Biochemist: The target is the Cys-tRNA(Pro)/Cys-tRNA(Cys) deacylase from Paenibacillus: MDMNALTKLLTEKKADFEILNHDKPIYTLSDASLYFDVAYAVPNLILNTDKGFYSLLISGSRGRADLDSLKEILHCSSVTLANKKQVMDQTGYKPGELPLIGLSIPYVFDRLLLQHPFVYGGLGNPLSTLKINPYDLKKLIQPIAEI

The starting minibinder is: SGKPLKWYKDLFEFLEKNPQYESKKYKIILNDLYYELEMMKNGDGDEDDEEVLDDEDFKDIEKMMKKLDEMIAKSKEALAKQ

A model of the two together, with the target as the first chain:
Amino acid sequence: MDMNALTKLLTEKKADFEILNHDKPIYTLSDASLYFDVAYAVPNLILNTDKGFYSLLISGSRGRADLDSLKEILHCSSVTLANKKQVMDQTGYKPGELPLIGLSIPYVFDRLLLQHPFVYGGLGNPLSTLKINPYDLKKLIQPIAEI
Amino acid sequence: SGKPLKWYKDLFEFLEKNPQYESKKYKIILNDLYYELEMMKNGDGDEDDEEVLDDEDFKDIEKMMKKLDEMIAKSKEALAKQ
């Protein structure tokens, strides 16, 4: 989904959002920390499981993801992070460039995101950031599971 | 690659020796390195990686992360008492 299509969708859904542009690319939480508190960041982790790939939208306030706990939630026997090639093959994006919205694989949503009035995440362009209400984000991605 | 694991261990060792530095900033860097290492766990073997990470390496990383969390918690308690 390109930027114009995403902006149109967000506007039509009356989401509370803003598109922020910045002069340095954001690929990592360390990069993001130059622009905003990483507690409001939304890392997008691509999970590699025996039942397929999932996009995990996790709260930056959680710190490290507990991948083993996802086995019960997803009814999987194994959960790891997809490697760089798998991320590109499954999403069409590099790991640090994943958009929050518009991936064709199923989503898992971290409920800790809902504690903030807004969260920050990717748009598929490392020079732009999506600032969005987390309830609107959840509604748009239609997660199949929550952590 | 051996760079992320080496950087992780070097930074953790630095913080152990220098607790006066702001651990939140370095925790962010360590978290970024952890995700890179976790992605390498499913390596496709198409790059010349000098280092192969095993379960013992990840156990060491887990222990270092827990110790870092404890160090940050103790620093916050000490400051709150002053």

Structural biologist: All structures and outcomes here are computed predictions, not laboratory measurements.

Biochemist: The first trial is Y35N, in the binder's second helix. Tyr35 rests against target Leu45 and hydrogen-bonds to the Gly63 and Ala65 backbone. What happens?

Structural biologist: It ranks far worse, with no reliable binding pose. In this setting, the shorter asparagine may leave too much space unfilled.

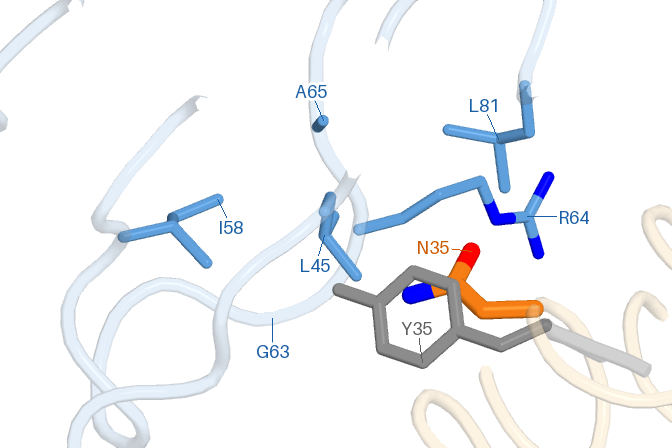
Y35N near Leu45, Gly63 and Ala65, with the old side chain gray, the new one orange and target residues blue. Dashes in these pictures mark polar contacts in a single prediction; a bond that most other predictions lack is treated as absent in the text.

Biochemist: And I28Q? Ile28, on the same helix, touches target Leu29, Ser30 and Val38.

Structural biologist: It is predicted to impair binding greatly, and the pose becomes uncertain. A polar amide probably suits this largely hydrophobic patch poorly.

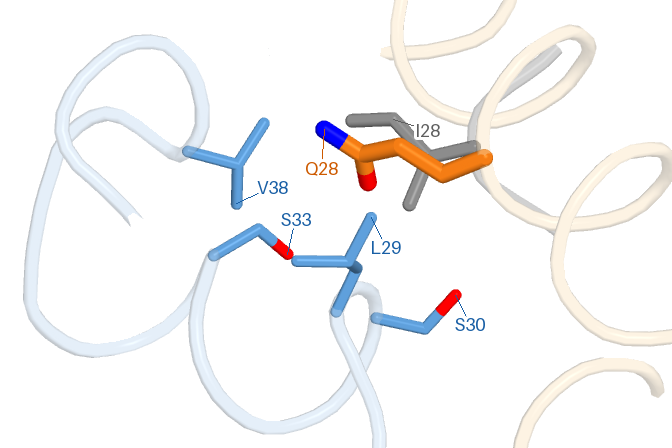
I28Q beside target Leu29, Ser30 and Val38.

Biochemist: D44N neutralizes a loop residue that grazes target Asn83 and Lys85.

Structural biologist: The ranking is about level, so the starting design remains the running best. Asn44 still brushes Asn83, and this peripheral charge seems to matter little.

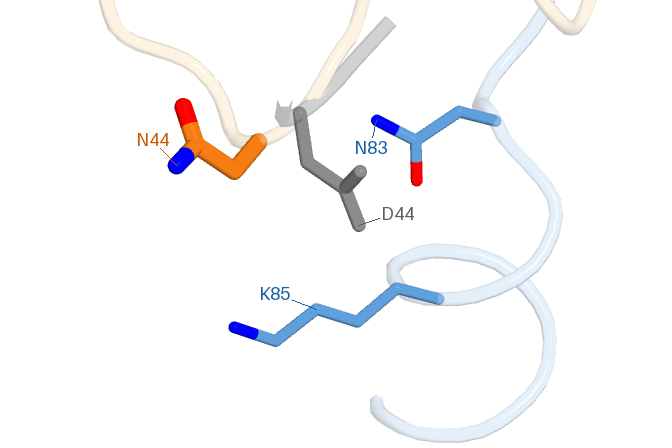
D44N near target Asn83 and Lys85.

Biochemist: What about I28W, against target Leu29, Ser30 and Val38?

Structural biologist: It underperforms badly in silico, with no dependable pose. Tryptophan is hydrophobic but probably too bulky, suggesting that shape matters here too.

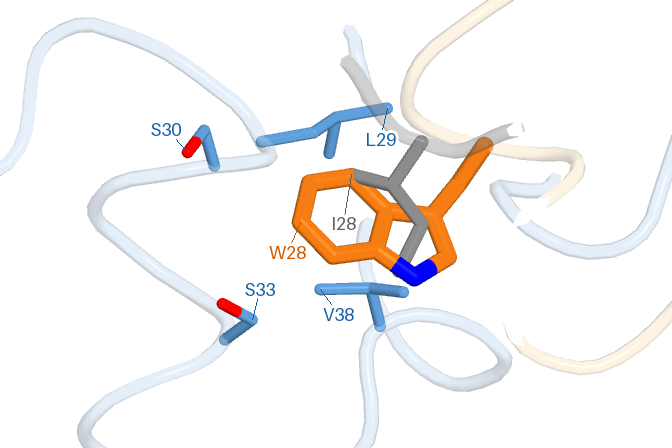
I28W beside target Leu29, Ser30 and Val38.

Biochemist: Take I28E+D32H+E62Q. Besides Ile28's patch, this involves Asp32, which hydrogen-bonds to target Leu29 and Ser30, and third-helix Glu62, which pairs with target Arg64.

Structural biologist: It is far inferior by the score and cannot be placed with confidence. Burying a charge at 28 is a plausible cause, but the three effects are inseparable.

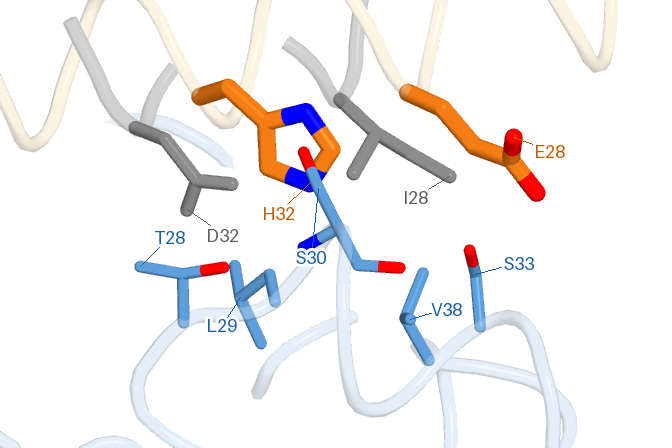
D32H and I28E laid onto the earlier pose, near target Leu29, Ser30 and Val38.

Biochemist: In Y34N+Y35F+M39W, Tyr34 lies against target Arg64, Tyr35 against Leu45, and Met39 against Leu81, Asn83, Lys84 and Pro95.

Structural biologist: This is expected to reduce affinity sharply, and no clear pose emerges. Losing a ring, losing a hydroxyl and adding bulk could each contribute.

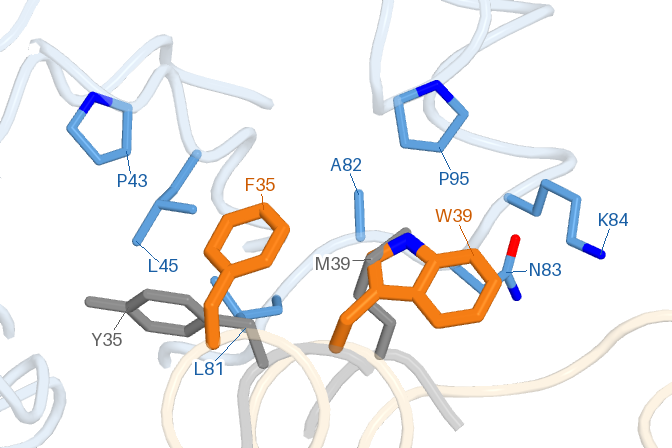
M39W and Y35F near target Leu45, Leu81, Asn83 and Pro95.

Biochemist: How about Y35Q+E38Y+N42Y? Tyr35 meets target Leu45, Glu38 touches Leu67 and Leu81, and Asn42 hydrogen-bonds to Thr80 and Asn83.

Structural biologist: It ranks far worse, its placement unresolved. Two new rings might crowd this helix face, though no substitution is tested alone.

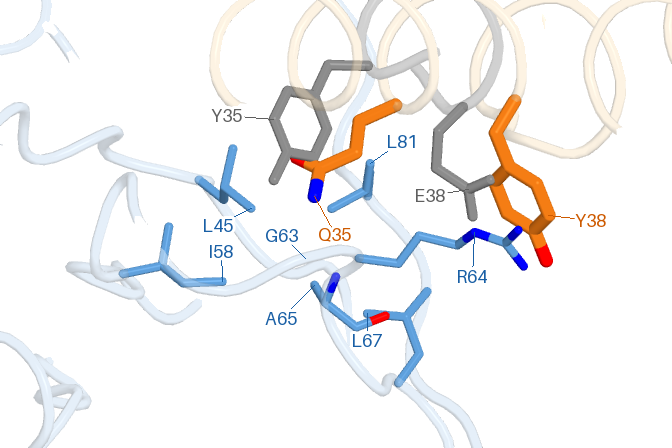
Y35Q and E38Y near target Leu45, Leu67 and Leu81.

Biochemist: D32Q+Y35L+N42H alters the residues hydrogen-bonding to target Leu29 and Ser30, Gly63 and Ala65, and Thr80 and Asn83, respectively.

Structural biologist: It roughly ties with the start and is not kept. The binder docks differently: Gln32 bonds to the backbone of target Val38, Ala39 and Ala41, Leu35 meets Pro43, and His42 meets Asn83. These contacts may compensate for the old ones.

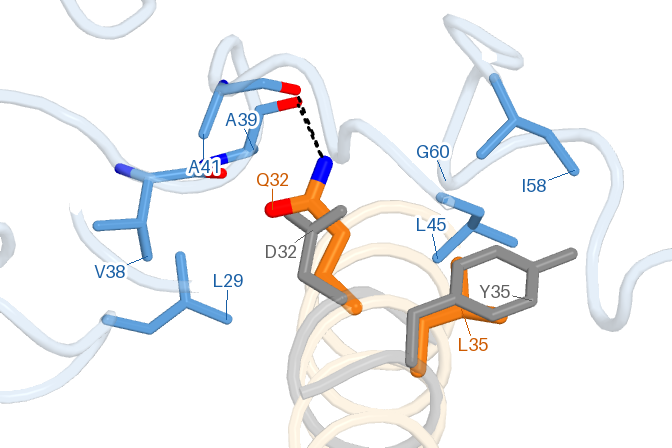
D32Q and Y35L near target Val38, Ala39 and Ala41, with the old binder laid onto the new pose.

Biochemist: F14K changes a first-helix residue with no persistent target contact.

Structural biologist: It ranks better and becomes the running best. Lys14 makes no lasting contact either. Elsewhere, binder Tyr35 and Asp69 engage target Arg64 and Glu47 reaches Lys85, while Glu38 leaves Leu67. The effect seems indirect, and the contacts don't reveal its cause.

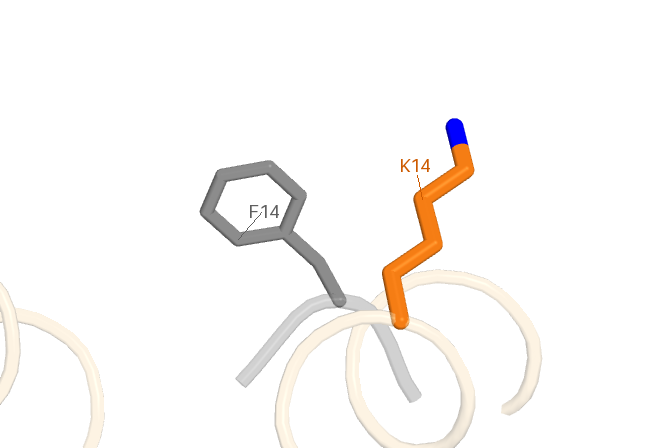
F14K, with the old binder laid onto the new pose and no target residue close enough to draw.

Biochemist: On that background, consider S1Y+E38R+E50D. Terminal Ser1 grazes target Lys84, Glu38 touches Leu81, and loop residue Glu50 has no regular partner.

Structural biologist: The variant is far inferior by the score, without a trustworthy pose. Reversing the charge at 38 on a face that meets basic residues is one suspect.

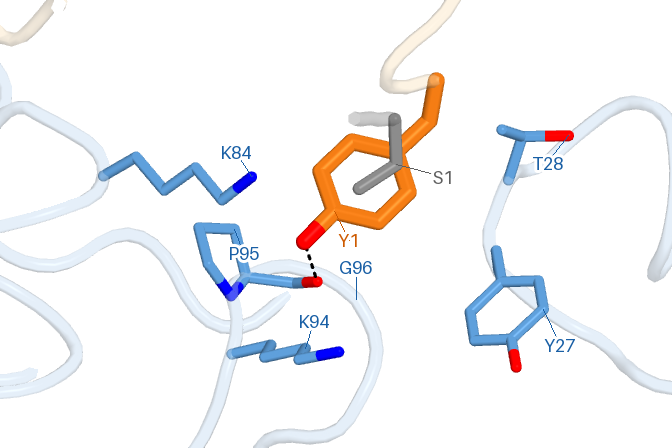
S1Y near target Tyr27, Lys84 and Pro95.

Biochemist: And Y34F+E36D+E47P? Tyr34 contacts target Arg64, Glu36 forms a salt bridge with Lys84, and Glu47, in a loop, leans on Lys85.

Structural biologist: Predicted binding is greatly impaired, and the docking is uncertain. Removing a hydroxyl, shortening an acid or stiffening the loop could be responsible.

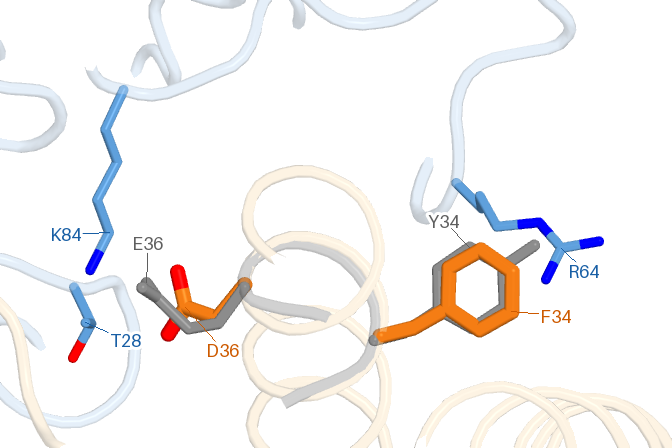
Y34F and E36D with target Thr28, Arg64 and Lys84.

Biochemist: S1Q lengthens the residue grazing target Lys84.

Structural biologist: The ranking hardly moves, and Ser1 stays. Gln1 skims target Tyr27, Thr28, Lys84, Pro95 and Gly96, probably too lightly to matter.

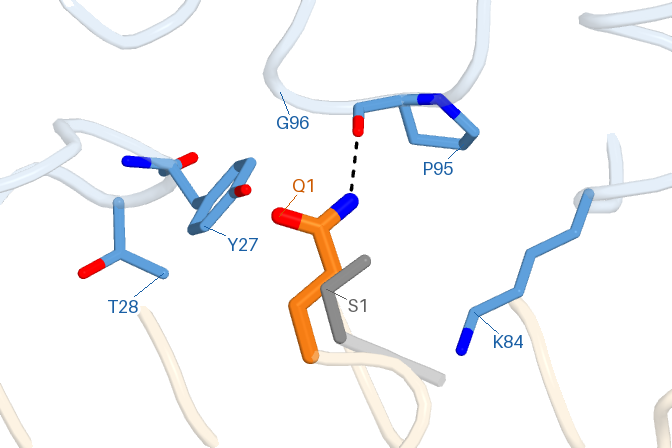
S1Q near target Tyr27, Thr28, Lys84, Pro95 and Gly96.

Biochemist: What does E47P do alone, replacing the glutamate against target Lys85?

Structural biologist: It outperforms the running best by a wide margin in silico and is carried forward. Pro47 has no steady partner, but binder Ser1, Lys3 and Trp7 now meet target Pro95, Tyr27 and Thr28. Ile28 loses target Leu29, and Asp32 loses the Ser30 backbone. Proline may restrain the loop and reseat the binder. This also points to Y34F or E36D in the earlier triple's decline.

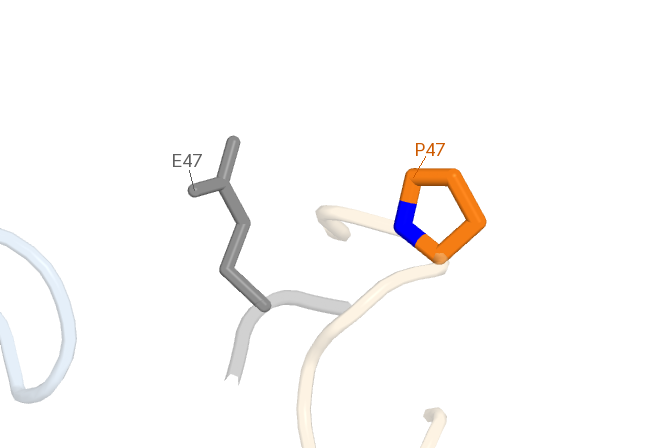
E47P, with the old binder laid onto the new pose and no target residue close enough to draw.

Biochemist: Now K3R+L11M+D44K. Lys3 rests on target Tyr27, first-helix Leu11 on Ser30, and Asp44 has no stable contact.

Structural biologist: It ranks worse. None of the new residues holds a contact, and binder Ser1 and Trp7 lose theirs, although Ile28 and Asp32 regain some. Loosening of the N-terminal region may explain the drop.

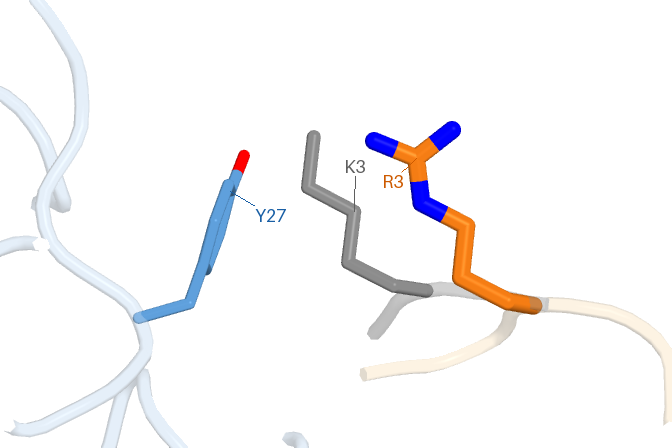
K3R beside target Tyr27.

Biochemist: What of Y35N+M39I+M71L? Tyr35 now touches target Leu45, Arg64 and Leu81 while bonding to Gly63 and Ala65. Met39 touches Pro95, and third-helix Met71 has no steady partner.

Structural biologist: It is expected to enhance affinity, and all three enter the running best. Asn35 keeps the Gly63 backbone bond, and Ile39 sits against target Leu81 and Asn83, while Leu71 stays clear. Binder Lys3 gains a salt bridge to target Asp31, and Tyr34 a hydrogen bond to Arg64. Branched Ile39 may supply packing that Asn35 gives up, but the credit is shared.

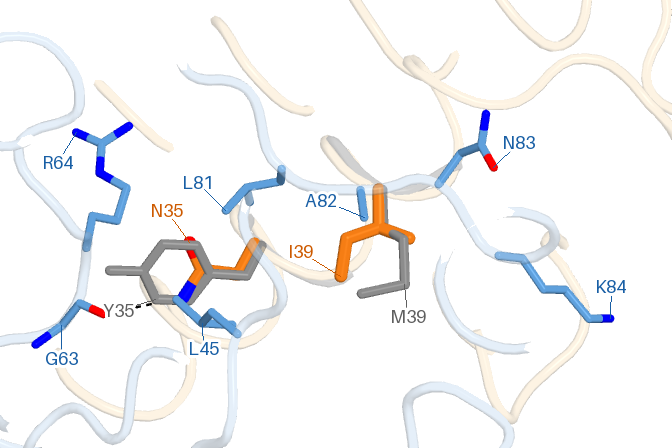
Y35N and M39I near target Leu45, Gly63, Leu81 and Asn83.

Biochemist: N35Y puts tyrosine back in place of the asparagine bonded to target Gly63.

Structural biologist: It is far inferior by the score. Tyr35 recovers its former contacts, yet binder Lys3 loses target Thr28 and Asp31, and Asn31 loses its packing against Arg64. Alongside Ile39 and Leu71, the ring may hinder seating elsewhere. Since Y35N alone ranks far below the start, the preference evidently depends on the surrounding sequence.

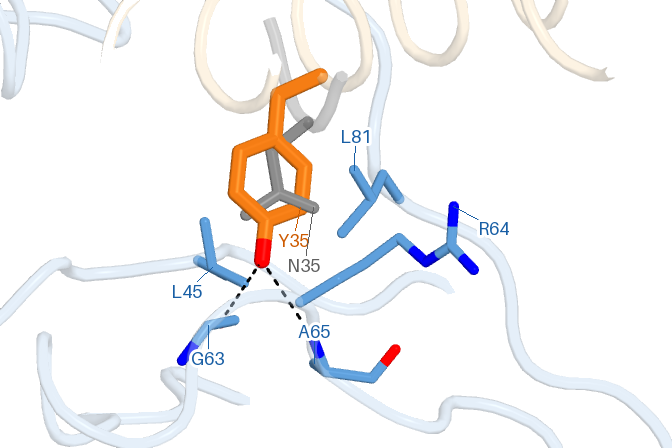
N35Y near target Leu45, Gly63, Arg64, Ala65 and Leu81.

Biochemist: Consider N31V+N35Q+E38S. Asn31 touches target Gly63 and hydrogen-bonds to Arg64, Asn35 bonds to Gly63, and Glu38 lies on Leu81.

Structural biologist: It underperforms heavily in silico. The pose shifts: Val31 keeps only Gly63, Gln35 and Ser38 merely graze the target, and binder Lys3 loses its partners. The missing hydrogen bonds probably contribute, though no single substitution can be blamed.

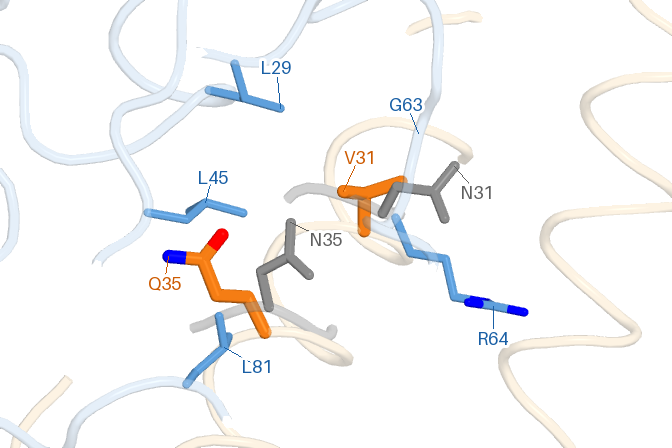
N31V and N35Q near target Leu45, Gly63, Arg64 and Leu81.

Biochemist: And D69E, where third-helix Asp69 forms a salt bridge with target Arg64?

Structural biologist: It is predicted to impair binding severely, leaving no credible pose. The charge is unchanged, so the extra methylene may spoil the geometry, though there are no contacts to confirm that.

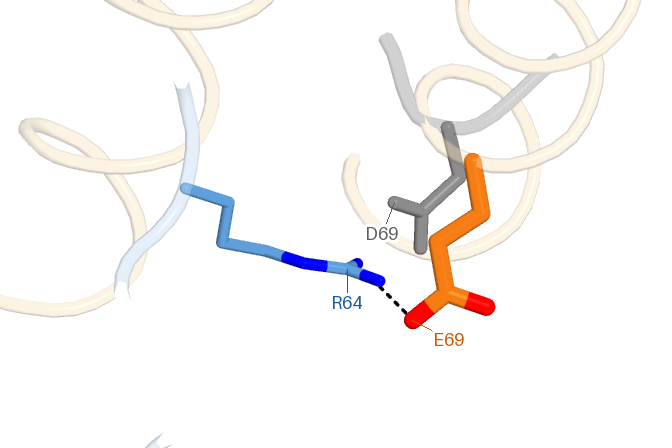
D69E beside target Arg64.

Biochemist: Which design is best overall?

Structural biologist: The one carrying F14K+Y35N+M39I+E47P+M71L. It ranks far better than the start, with a confidently predicted interface: SGKPLKWYKDLFEKLEKNPQYESKKYKIILNDLYNELEIMKNGDGDPDDEEVLDDEDFKDIEKMMKKLDELIAKSKEALAKQ

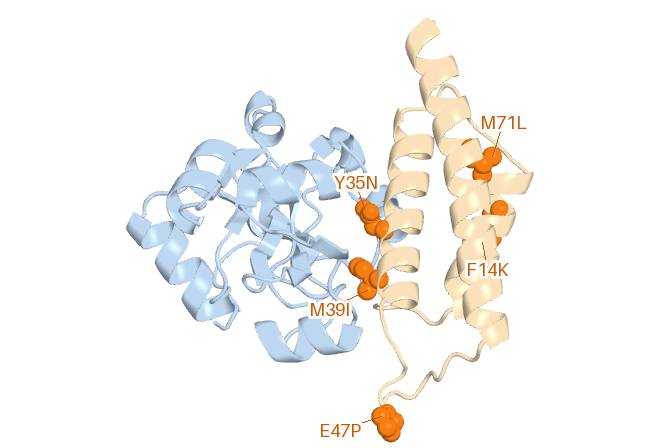
The final complex, with the target pale blue, the binder pale orange and side chains differing from the start as orange spheres.

Biochemist: What does this target want from a binder?

Structural biologist: The predictions favor a second helix with compact hydrophobic residues at two sites: Ile28 against target Val38, Ala39, Gly60 and Ser61, and Ile39 against Leu81 and Asn83. They favor polar partners for the target's backbone: Asp32 for Leu29, Asn35 for Gly63, and Asn42 for Leu81 and Asn83. Target Arg64 is held by hydrogen bonds from Asn31 and Tyr34 and a salt bridge from Asp69. Binder Lys3, Trp7, Tyr8 and Leu11 cover the target from Tyr27 to Asp31, with Lys3 supplying a complementary charge. Many of these roles rest on modelled contacts rather than isolated substitutions. Away from the interface, Lys14 and Pro47 are favored.

The predictions disfavor polar or bulky residues at 28, a longer acid at 69, and tyrosine at 35 once the other substitutions are in place.